# Redesigning a minibinder for an archaeal PIN domain protein

The target, a PIN domain-containing protein from a Micrarchaeota archaeon: MYFLDTYAMIEYLRGNRKAEKIIENGDFCTSDYQLMELYYISLREQGENRAEEYFEAFAIAKVSIPERTLKNAMKMRLEFQNKGKNISYVDAIGYAYSLENGMEFVTGDAAFAGLGNVENISR

The starting binder, 65 residues long: MSKEEQEGQERRNAKRLSLRQYAKEGLNREQLEAKARELAERSDVDPSVLDPVLARFDAEQAAAQ

A model of the two together, with the target as the first chain:
Amino acid sequence: MYFLDTYAMIEYLRGNRKAEKIIENGDFCTSDYQLMELYYISLREQGENRAEEYFEAFAIAKVSIPERTLKNAMKMRLEFQNKGKNISYVDAIGYAYSLENGMEFVTGDAAFAGLGNVENISR
Amino acid sequence: MSKEEQEGQERRNAKRLSLRQYAKEGLNREQLEAKARELAERSDVDPSVLDPVLARFDAEQAAAQ
Repeated sequence: MYFLDTYAMIEYLRGNRKAEKIIENGDFCTSDYQLMELYYISLREQGENRAEEYFEAFAIAKVSIPERTLKNAMKMRLEFQNKGKNISYVDAIGYAYSLENGMEFVTGDAAFAGLGNVENISR
Repeated sequence: MSKEEQEGQERRNAKRLSLRQYAKEGLNREQLEAKARELAERSDVDPSVLDPVLARFDAEQAAAQ
């Protein structure tokens, strides 16, 4: 099962083949935090009608993020920072949720390179 | 690919994903077709863009019998 970060959703929309295979052939989820970022990027780049459409396309696959996961995500973000890697709050949340639930975290961010539960997508 | 071509592809992919997600919610074939027409009309896309999703739904229903 896959957890989609914001980049994965955007790459699906753009026709990235790895993202297409994951989303069309696999079980996936995401959260309101990733959807919030998708909405903002879509709003900024293409306007409200596109932002509503793209949000709606992924929203049925959202999961609730428990408070303990949010706290764990911030601890993990600090650990990344201590190793010289700066990940966003939202990436930390998706990564932590993925670890806690035995999911593959789908991202394009090099900060996650080499981690066993990460599916890195590239063009 | 131009910005306009890229945005057109993104709109088509979003529509296909939306319809696929509605199919997973337990709509029947008639309801799914109605949703497909609604999605196409809202966005001025050719309804045929959604045919692959309907074909996949039909294949999945046949396999489940």

The site is mostly helical. On the target, Tyr12, Leu13, Ile23, Phe28, Tyr54, Ala57, Phe58 and Ile60 offer nonpolar surface, accompanied by polar residues including Arg14, Glu20, Glu24, Asp27, Gln46, Arg50, Glu53 and Glu56. The binder meets it mainly through its first helix.

All structures and outcomes here are computed predictions, not laboratory measurements. Each variant is made from, and compared with, the best design so far, called the reference.

## Replacing Asn13

What is the expected affinity change for the asparagine 13 to lysine variant? An increase.

In the binder's first helix, Asn13 hydrogen-bonds to the backbone of target Tyr12 and Leu13. Lysine gives up those bonds, but lies against both residues and forms salt bridges with target Glu20 and Glu24. Its long, positive side chain plausibly suits this acidic patch, although binder Glu10 loses its salt bridge to target Arg14. This variant becomes the reference.

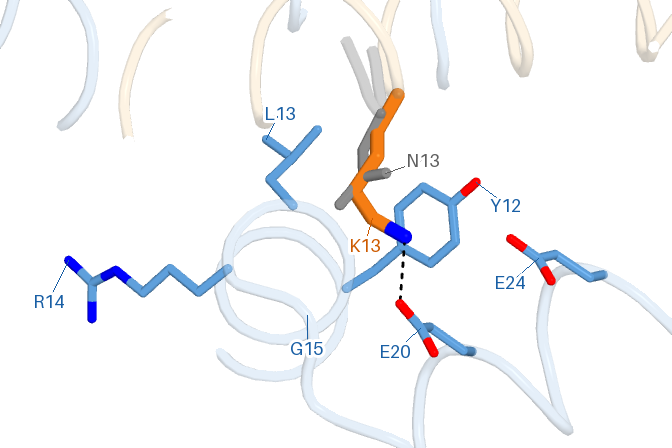
Asparagine 13 to lysine, with the old side chain gray, the new one orange, and target residues including Tyr12, Leu13, Glu20 and Glu24 blue. Only one of the repeated predictions is pictured each time, with dashes for its possible hydrogen bonds; the description keeps to bonds found in a majority of the models.

## Replacing Gln6, Leu17, Lys24 and Arg56

If we make glutamine 6 to leucine, leucine 17 to phenylalanine, lysine 24 to methionine and arginine 56 to tyrosine, do we lose affinity? Yes, predicted affinity falls sharply.

Binder Leu17 nestles among target Tyr12, Ile23, Ala57 and Phe58, where a rigid ring may not fit. Arg56, in the third helix, hydrogen-bonds to the backbone of target Glu24, while Gln6 and Lys24 only graze the target. The variant has no reliable placement, so the cause stays uncertain. The reference stands.

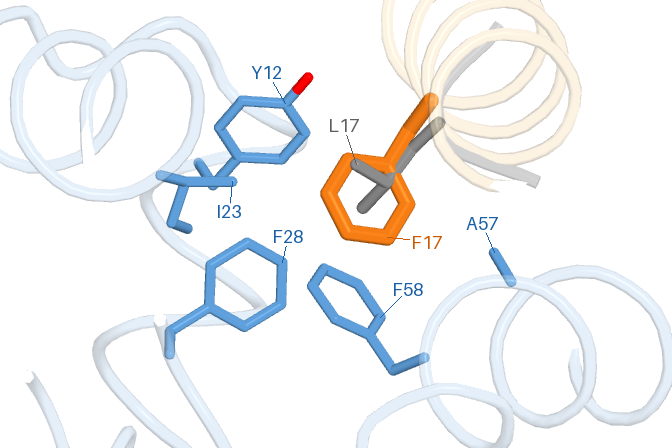
Leucine 17 to phenylalanine, with target Tyr12, Ile23, Phe28, Ala57 and Phe58.

## Replacing Tyr22

Would tyrosine 22 to phenylalanine tighten or loosen the grip on the target? Loosen it greatly, the prediction says.

This first-helix ring still rests on target Ile60, but without its hydroxyl it cannot hydrogen-bond to target Glu56. Binder Ser18 also loses its bond to the backbone of target Ala57. Since only the hydroxyl is removed, it probably helps anchor this end of the helix. Tyrosine stays.

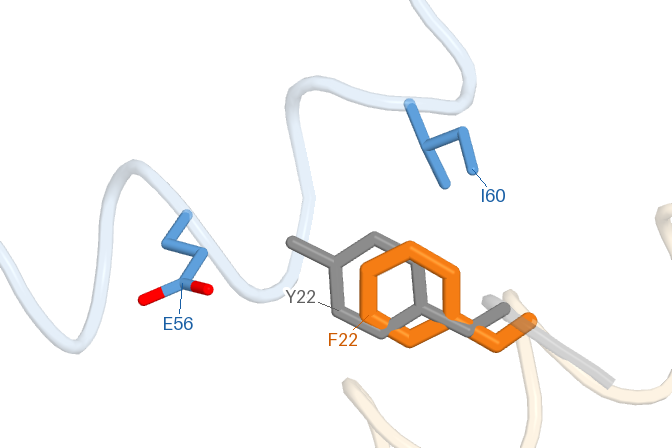
Tyrosine 22 to phenylalanine, with target Glu56 and Ile60.

## Replacing Glu7

Suppose glutamate 7 to serine were introduced into the binder. What would happen to its binding? Probably little predicted change at all.

Early in the first helix, Glu7 leans on target Gln46, whereas serine hydrogen-bonds to target Arg50. One modest contact seems to substitute for another, and the reference keeps glutamate.

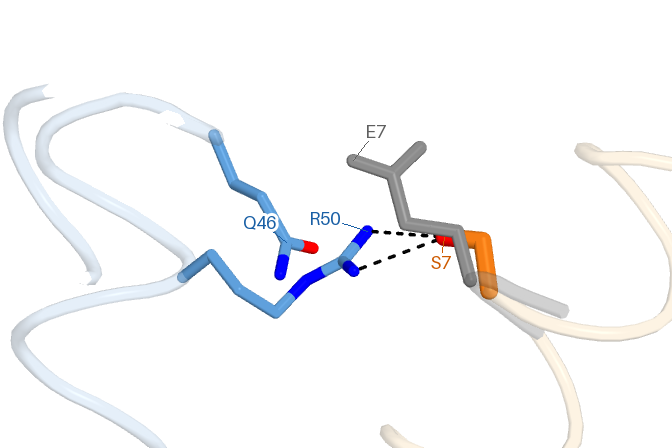
Glutamate 7 to serine, with target Gln46 and Arg50.

## Replacing Glu7, Lys15, Ser18 and Arg56

What is the expected affinity change with glutamate 7 to lysine, lysine 15 to alanine, serine 18 to lysine and arginine 56 to glutamate? A large decrease.

Binder Lys7 still touches target Gln46, and Lys18 trades a backbone hydrogen bond to target Ala57 for a salt bridge with target Glu56. However, binder Ala15 loses the salt bridge to target Glu53, position 56 lets go of target Glu24, and Tyr22 loses its hydrogen bond. The losses may outweigh the new bridge, though no single replacement can be blamed. None is kept.

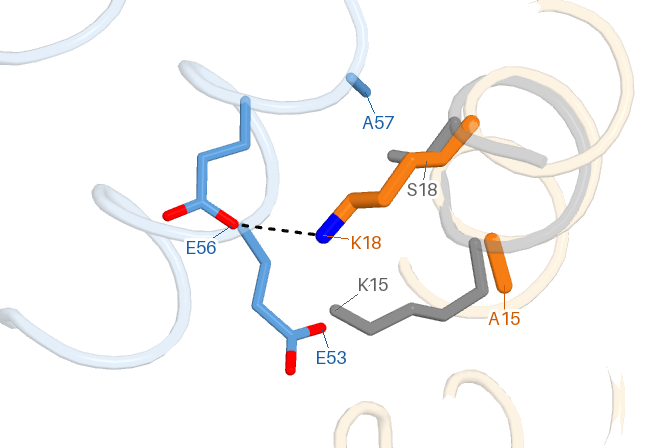
Serine 18 to lysine and lysine 15 to alanine, with target Glu53, Glu56 and Ala57.

## Replacing Gln21, Lys24 and Arg56

Do we lose affinity with glutamine 21 to isoleucine, lysine 24 to serine and arginine 56 to proline? Yes, a great deal in the prediction.

In the reference, binder Gln21 lies against target Phe28 and Ile60, and Lys24 brushes target Gly26. Branched isoleucine may fit differently, while proline removes the arginine's hydrogen bond and could disrupt the third helix. These remain guesses, because the variant cannot be placed with confidence. The reference is unchanged.

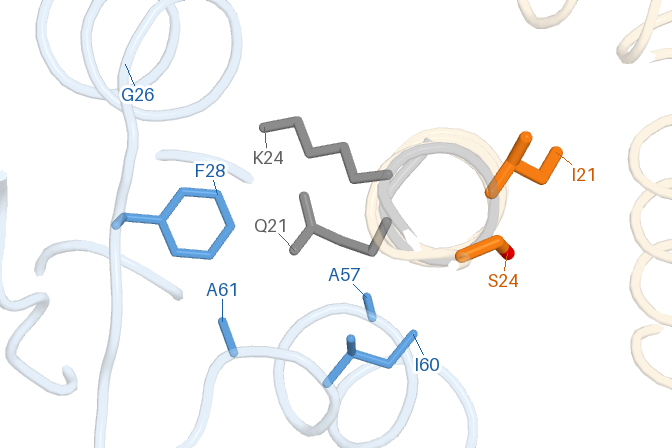
Glutamine 21 to isoleucine and lysine 24 to serine, laid onto the earlier design's pose, with target Gly26, Phe28 and Ile60.

## Replacing Glu10, Lys13, Leu17 and Gln21

Would glutamate 10 to aspartate, lysine 13 to threonine, leucine 17 to glycine and glutamine 21 to asparagine tighten or loosen the grip? Loosen it considerably, as modelled.

Every replacement shortens a side chain on the first helix's binding face, and the binder settles in a different position. Its Asp10 and Asn21 hold no lasting contact, Thr13 moves to target Asn25 and Gly26, and Gly17 merely skims target Glu24. Losing both leucine's nonpolar bulk and lysine's salt bridges plausibly unseats the helix. The variant is dropped.

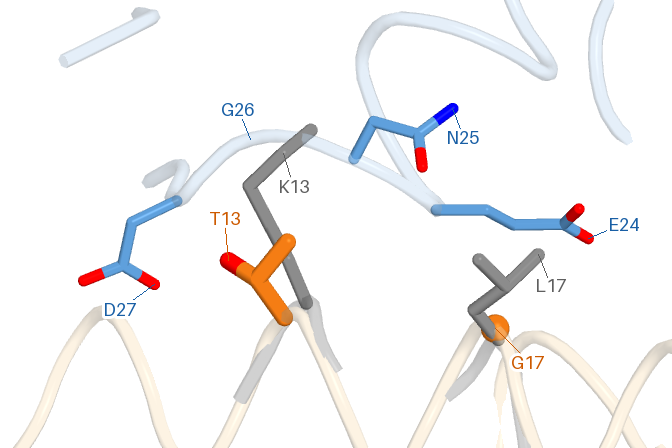
Lysine 13 to threonine and leucine 17 to glycine, with the old binder laid onto the new pose beside target Glu24, Asn25, Gly26 and Asp27.

## Replacing Ala14

Suppose alanine 14 to leucine were introduced. What would happen to binding? It is predicted to weaken greatly.

Binder Ala14 sits against target Tyr54, and leucine additionally reaches target Leu13, Glu53 and Ala57. Yet binder Glu10 loses its contacts with target Leu13 and Gln46, and Arg11 no longer rests on target Arg50. Despite new salt bridges elsewhere, the extra bulk seems to disturb the helix's seating. Alanine stays.

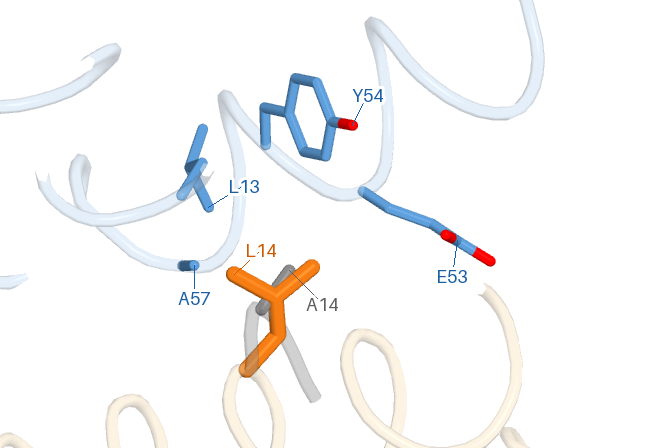
Alanine 14 to leucine, with target Leu13, Glu53, Tyr54 and Ala57.

## Replacing Gln6, Glu7 and Arg42

What affinity change is expected from glutamine 6 to tyrosine, glutamate 7 to leucine and arginine 42 to leucine? A steep decrease.

In the reference, binder Gln6 grazes target Leu13 and Arg14, Glu7 touches target Gln46, and Arg42 reaches from the second helix to pair with target Glu56. Leucine cannot make that salt bridge, which may matter, but no dependable complex emerges to show it. The reference remains.

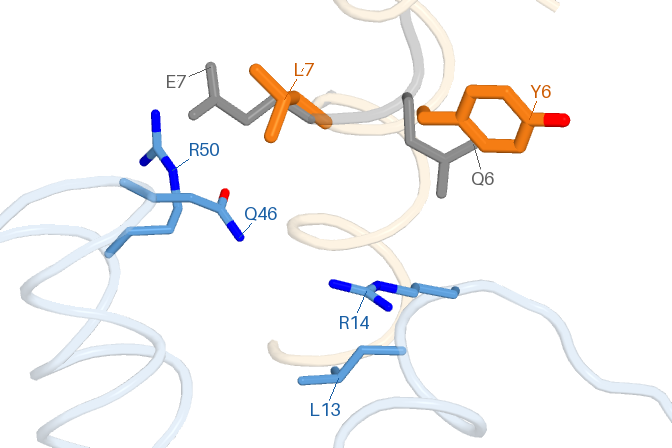
Glutamate 7 to leucine and glutamine 6 to tyrosine, with target Leu13, Arg14, Gln46 and Arg50.

## Replacing Gln6

If we make glutamine 6 to lysine, do we lose affinity? No, predicted affinity is about the same.

Binder Gln6 only brushes target Leu13 and Arg14, and lysine makes no lasting contact. This position at the interface's edge apparently has little to lose. The reference keeps glutamine.

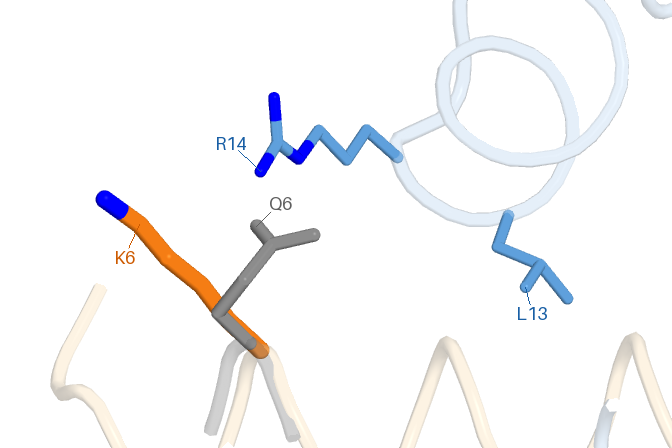
Glutamine 6 to lysine, with target Leu13 and Arg14.

## Replacing Glu7, Ala14, Lys24 and Arg56

Would glutamate 7 to alanine, alanine 14 to serine, lysine 24 to alanine and arginine 56 to alanine tighten or loosen the grip? A marked loosening is predicted.

Binder Ser14 still meets target Tyr54, but the new alanines all fall out of contact, and binder Leu17 loses target Ile23. Binder Arg20 picks up a backbone hydrogen bond to that isoleucine. Losing the bond from binder Arg56, or putting a hydroxyl in the snug space at 14, could each contribute. The variant is set aside.

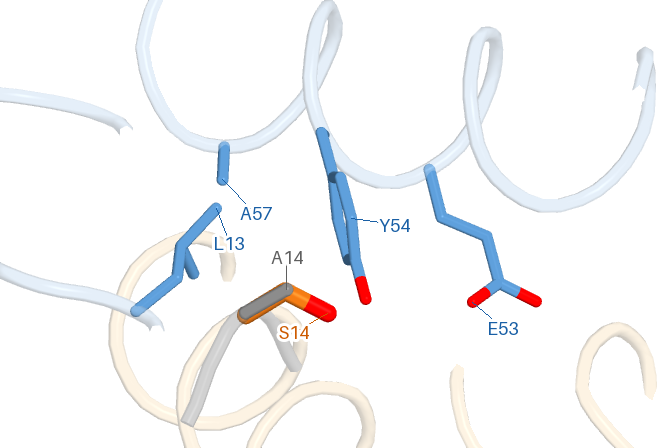
Alanine 14 to serine, with target Leu13, Glu53, Tyr54 and Ala57.

## Replacing Gln9, Lys15 and Glu25

Suppose glutamine 9 to leucine, lysine 15 to glutamine and glutamate 25 to alanine were introduced. What would happen to binding? It would likely improve, by the prediction.

All lie in the first helix. Position 9 stays clear of the target, Gln15 gives up the salt bridge to target Glu53, and Ala25 has only a faint touch on target Ile60. Elsewhere, binder Lys24 pairs with target Asp27 and Ser43 hydrogen-bonds to target Glu53. The replaced residues' own contacts do not explain the gain, though leucine and alanine may steady the helix. This becomes the reference.

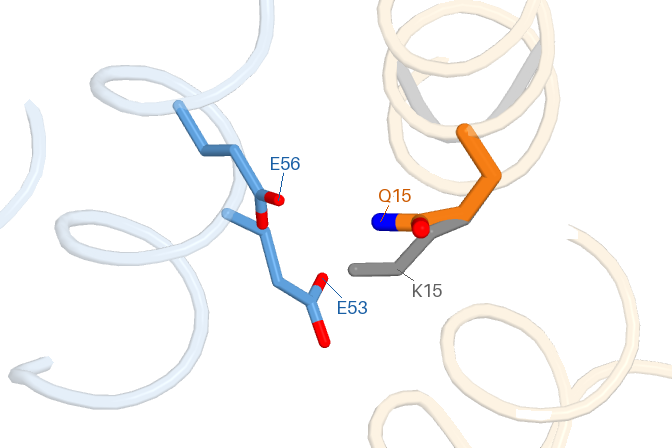
Lysine 15 to glutamine, with target Glu53 and Glu56.

## Replacing Glu7, Glu10 and Gln21

What is the expected affinity change with glutamate 7 to arginine, glutamate 10 to arginine and glutamine 21 to glutamate? A large decrease.

Binder Glu7 skims target Gln46 and Tyr54, while Glu10 touches target Leu13 and hydrogen-bonds to Gln46. Arginines here could be repelled by target Arg14 and Arg50, and binder Glu21 would bring charge to nonpolar target Phe28 and Ile60. With no trustworthy placement, neither idea is confirmed. The reference holds.

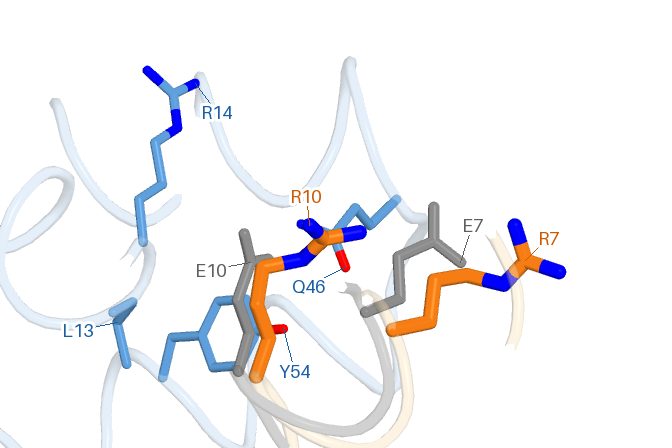
Glutamate 10 to arginine and glutamate 7 to arginine, laid onto the earlier design's pose, with target Leu13, Arg14, Gln46 and Tyr54.

## Replacing Gln6, Glu10 and Ser43

If we make glutamine 6 to isoleucine, glutamate 10 to tyrosine and serine 43 to threonine, do we lose affinity? No, predicted affinity is roughly kept.

Binder Tyr10 gives up the bond to target Gln46, but spreads over target Leu13, Arg14 and Tyr54 and hydrogen-bonds to Arg14. In the second helix, Thr43 touches target Glu53 without serine's hydrogen bond, while binder Ile6 stays out of contact. Binder Glu7 gains a salt bridge to target Arg50. Gains and losses appear to balance, and the reference is retained.

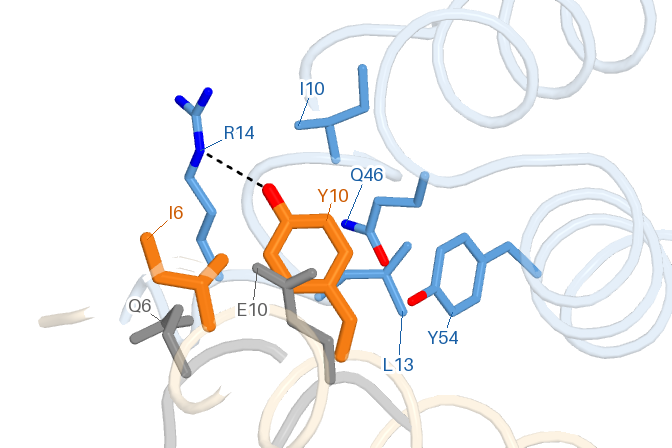
Glutamate 10 to tyrosine and glutamine 6 to isoleucine, with target Leu13, Arg14, Gln46 and Tyr54.

## Replacing Glu10

Would glutamate 10 to aspartate tighten or loosen the grip? Loosen it substantially, according to the prediction.

Binder Asp10 keeps the contact with target Leu13 and the hydrogen bond to Gln46, and adds target Tyr54, so the contacts do not account for the drop. Aspartate is shorter and less favorable in a helix than either glutamate or tyrosine, which may be the cost. Glutamate stays.

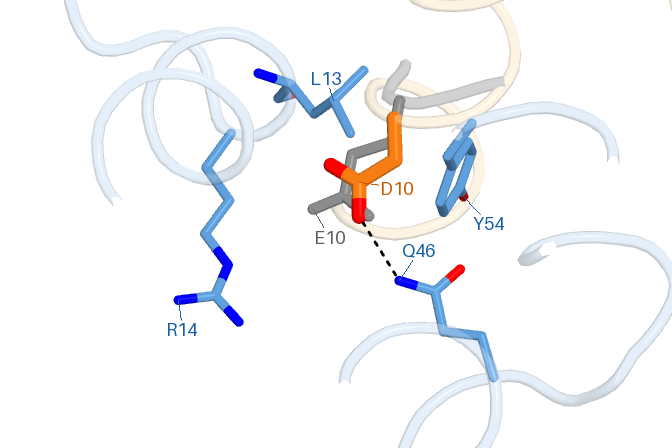
Glutamate 10 to aspartate, with target Leu13, Arg14, Gln46 and Tyr54.

## Replacing Lys13, Arg16, Asn28 and Asp44

Suppose lysine 13 to asparagine, arginine 16 to lysine, asparagine 28 to aspartate and aspartate 44 to glycine were introduced. What would happen to binding? It is expected to improve.

Binder Asn13 surrenders the salt bridges to target Glu20 and Glu24 and recovers its backbone bonds to target Tyr12 and Leu13. Binder Glu10 pairs with target Arg14 again, and Gln15 takes over from Ser43 in bonding to target Glu53. The other replacements, at 16 in the first helix and at 28 and 44 in loops, make no lasting contact but might affect the fold. Since lysine alone outdid asparagine earlier, the reversal cannot simply be credited. This variant becomes the reference.

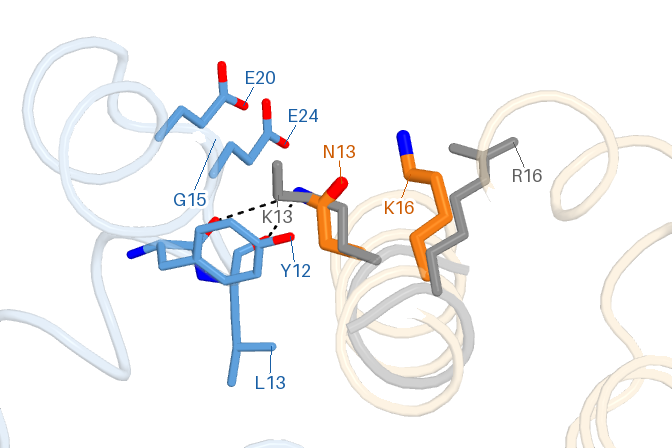
Lysine 13 to asparagine and arginine 16 to lysine, with target Tyr12, Leu13, Glu20 and Glu24.

## Replacing Asn13, Ser18, Gln21 and Glu41

What affinity change is expected with asparagine 13 to glutamate, serine 18 to glycine, glutamine 21 to glutamate and glutamate 41 to arginine? A large decrease.

Binder Glu13 would lack asparagine's hydrogen-bond donor and bring negative charge near target Glu20 and Glu24. Glycine could destabilize the helix where Ser18 skims target Ala57, and Glu21 again puts charge beside target Phe28 and Ile60. Binder Glu41, in the second helix, has no lasting contact to lose. No convincing complex is predicted, so these reasons are tentative. The reference stands.

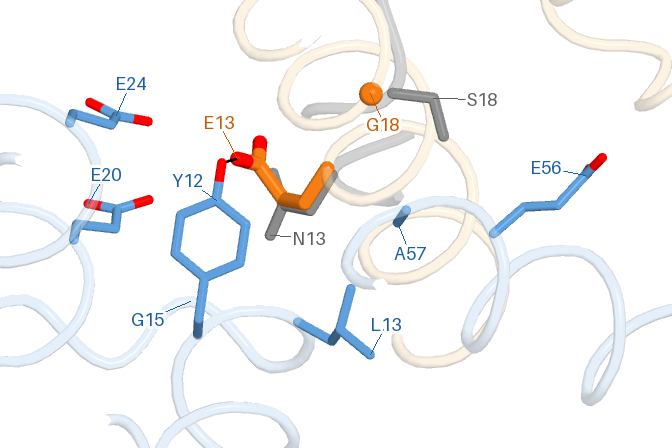
Asparagine 13 to glutamate and serine 18 to glycine, with target Tyr12, Leu13, Glu20, Glu24, Glu56 and Ala57.

## The resulting design

The best design overall: MSKEEQEGLERRNAQKLSLRQYAKAGLDREQLEAKARELAERSGVDPSVLDPVLARFDAEQAAAQ

It differs from the start by Leu9, Gln15, Lys16, Ala25, Asp28 and Gly44. It is predicted to bind far better than the starting binder, with a confidently modelled interface.

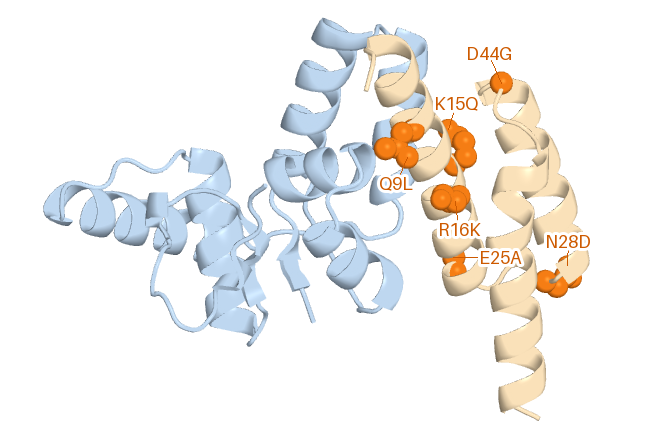
The whole final complex, with the target pale blue, the binder pale orange, and side chains that differ from the start as orange spheres.

## What this target wants

The predictions favor a first helix with Leu17 in the nonpolar patch of target Tyr12, Ile23, Phe28, Ala57 and Phe58, and small Ala14 against target Tyr54. Binder Tyr22 should keep its hydroxyl for target Glu56. Position 10 suits glutamate, or perhaps tyrosine, near target Leu13 and Arg14. Position 13 suits a hydrogen-bond donor, either asparagine for the target's backbone or lysine for its acidic patch.

Binder Gln21 on target Phe28 and Ile60, Arg42 pairing with target Glu56, and Arg56 bonding to the backbone of target Glu24 also look worth keeping, although they, like Leu17, are only ever replaced alongside other residues. Binder positions 6 and 7 allow some polar substitution.

The predictions argue most clearly against leucine at binder position 14, phenylalanine at 22 and aspartate at 10. More tentatively, they disfavor glycine on the binding face, arginines near target Arg14 and Arg50, and negative charge at binder positions 13 and 21.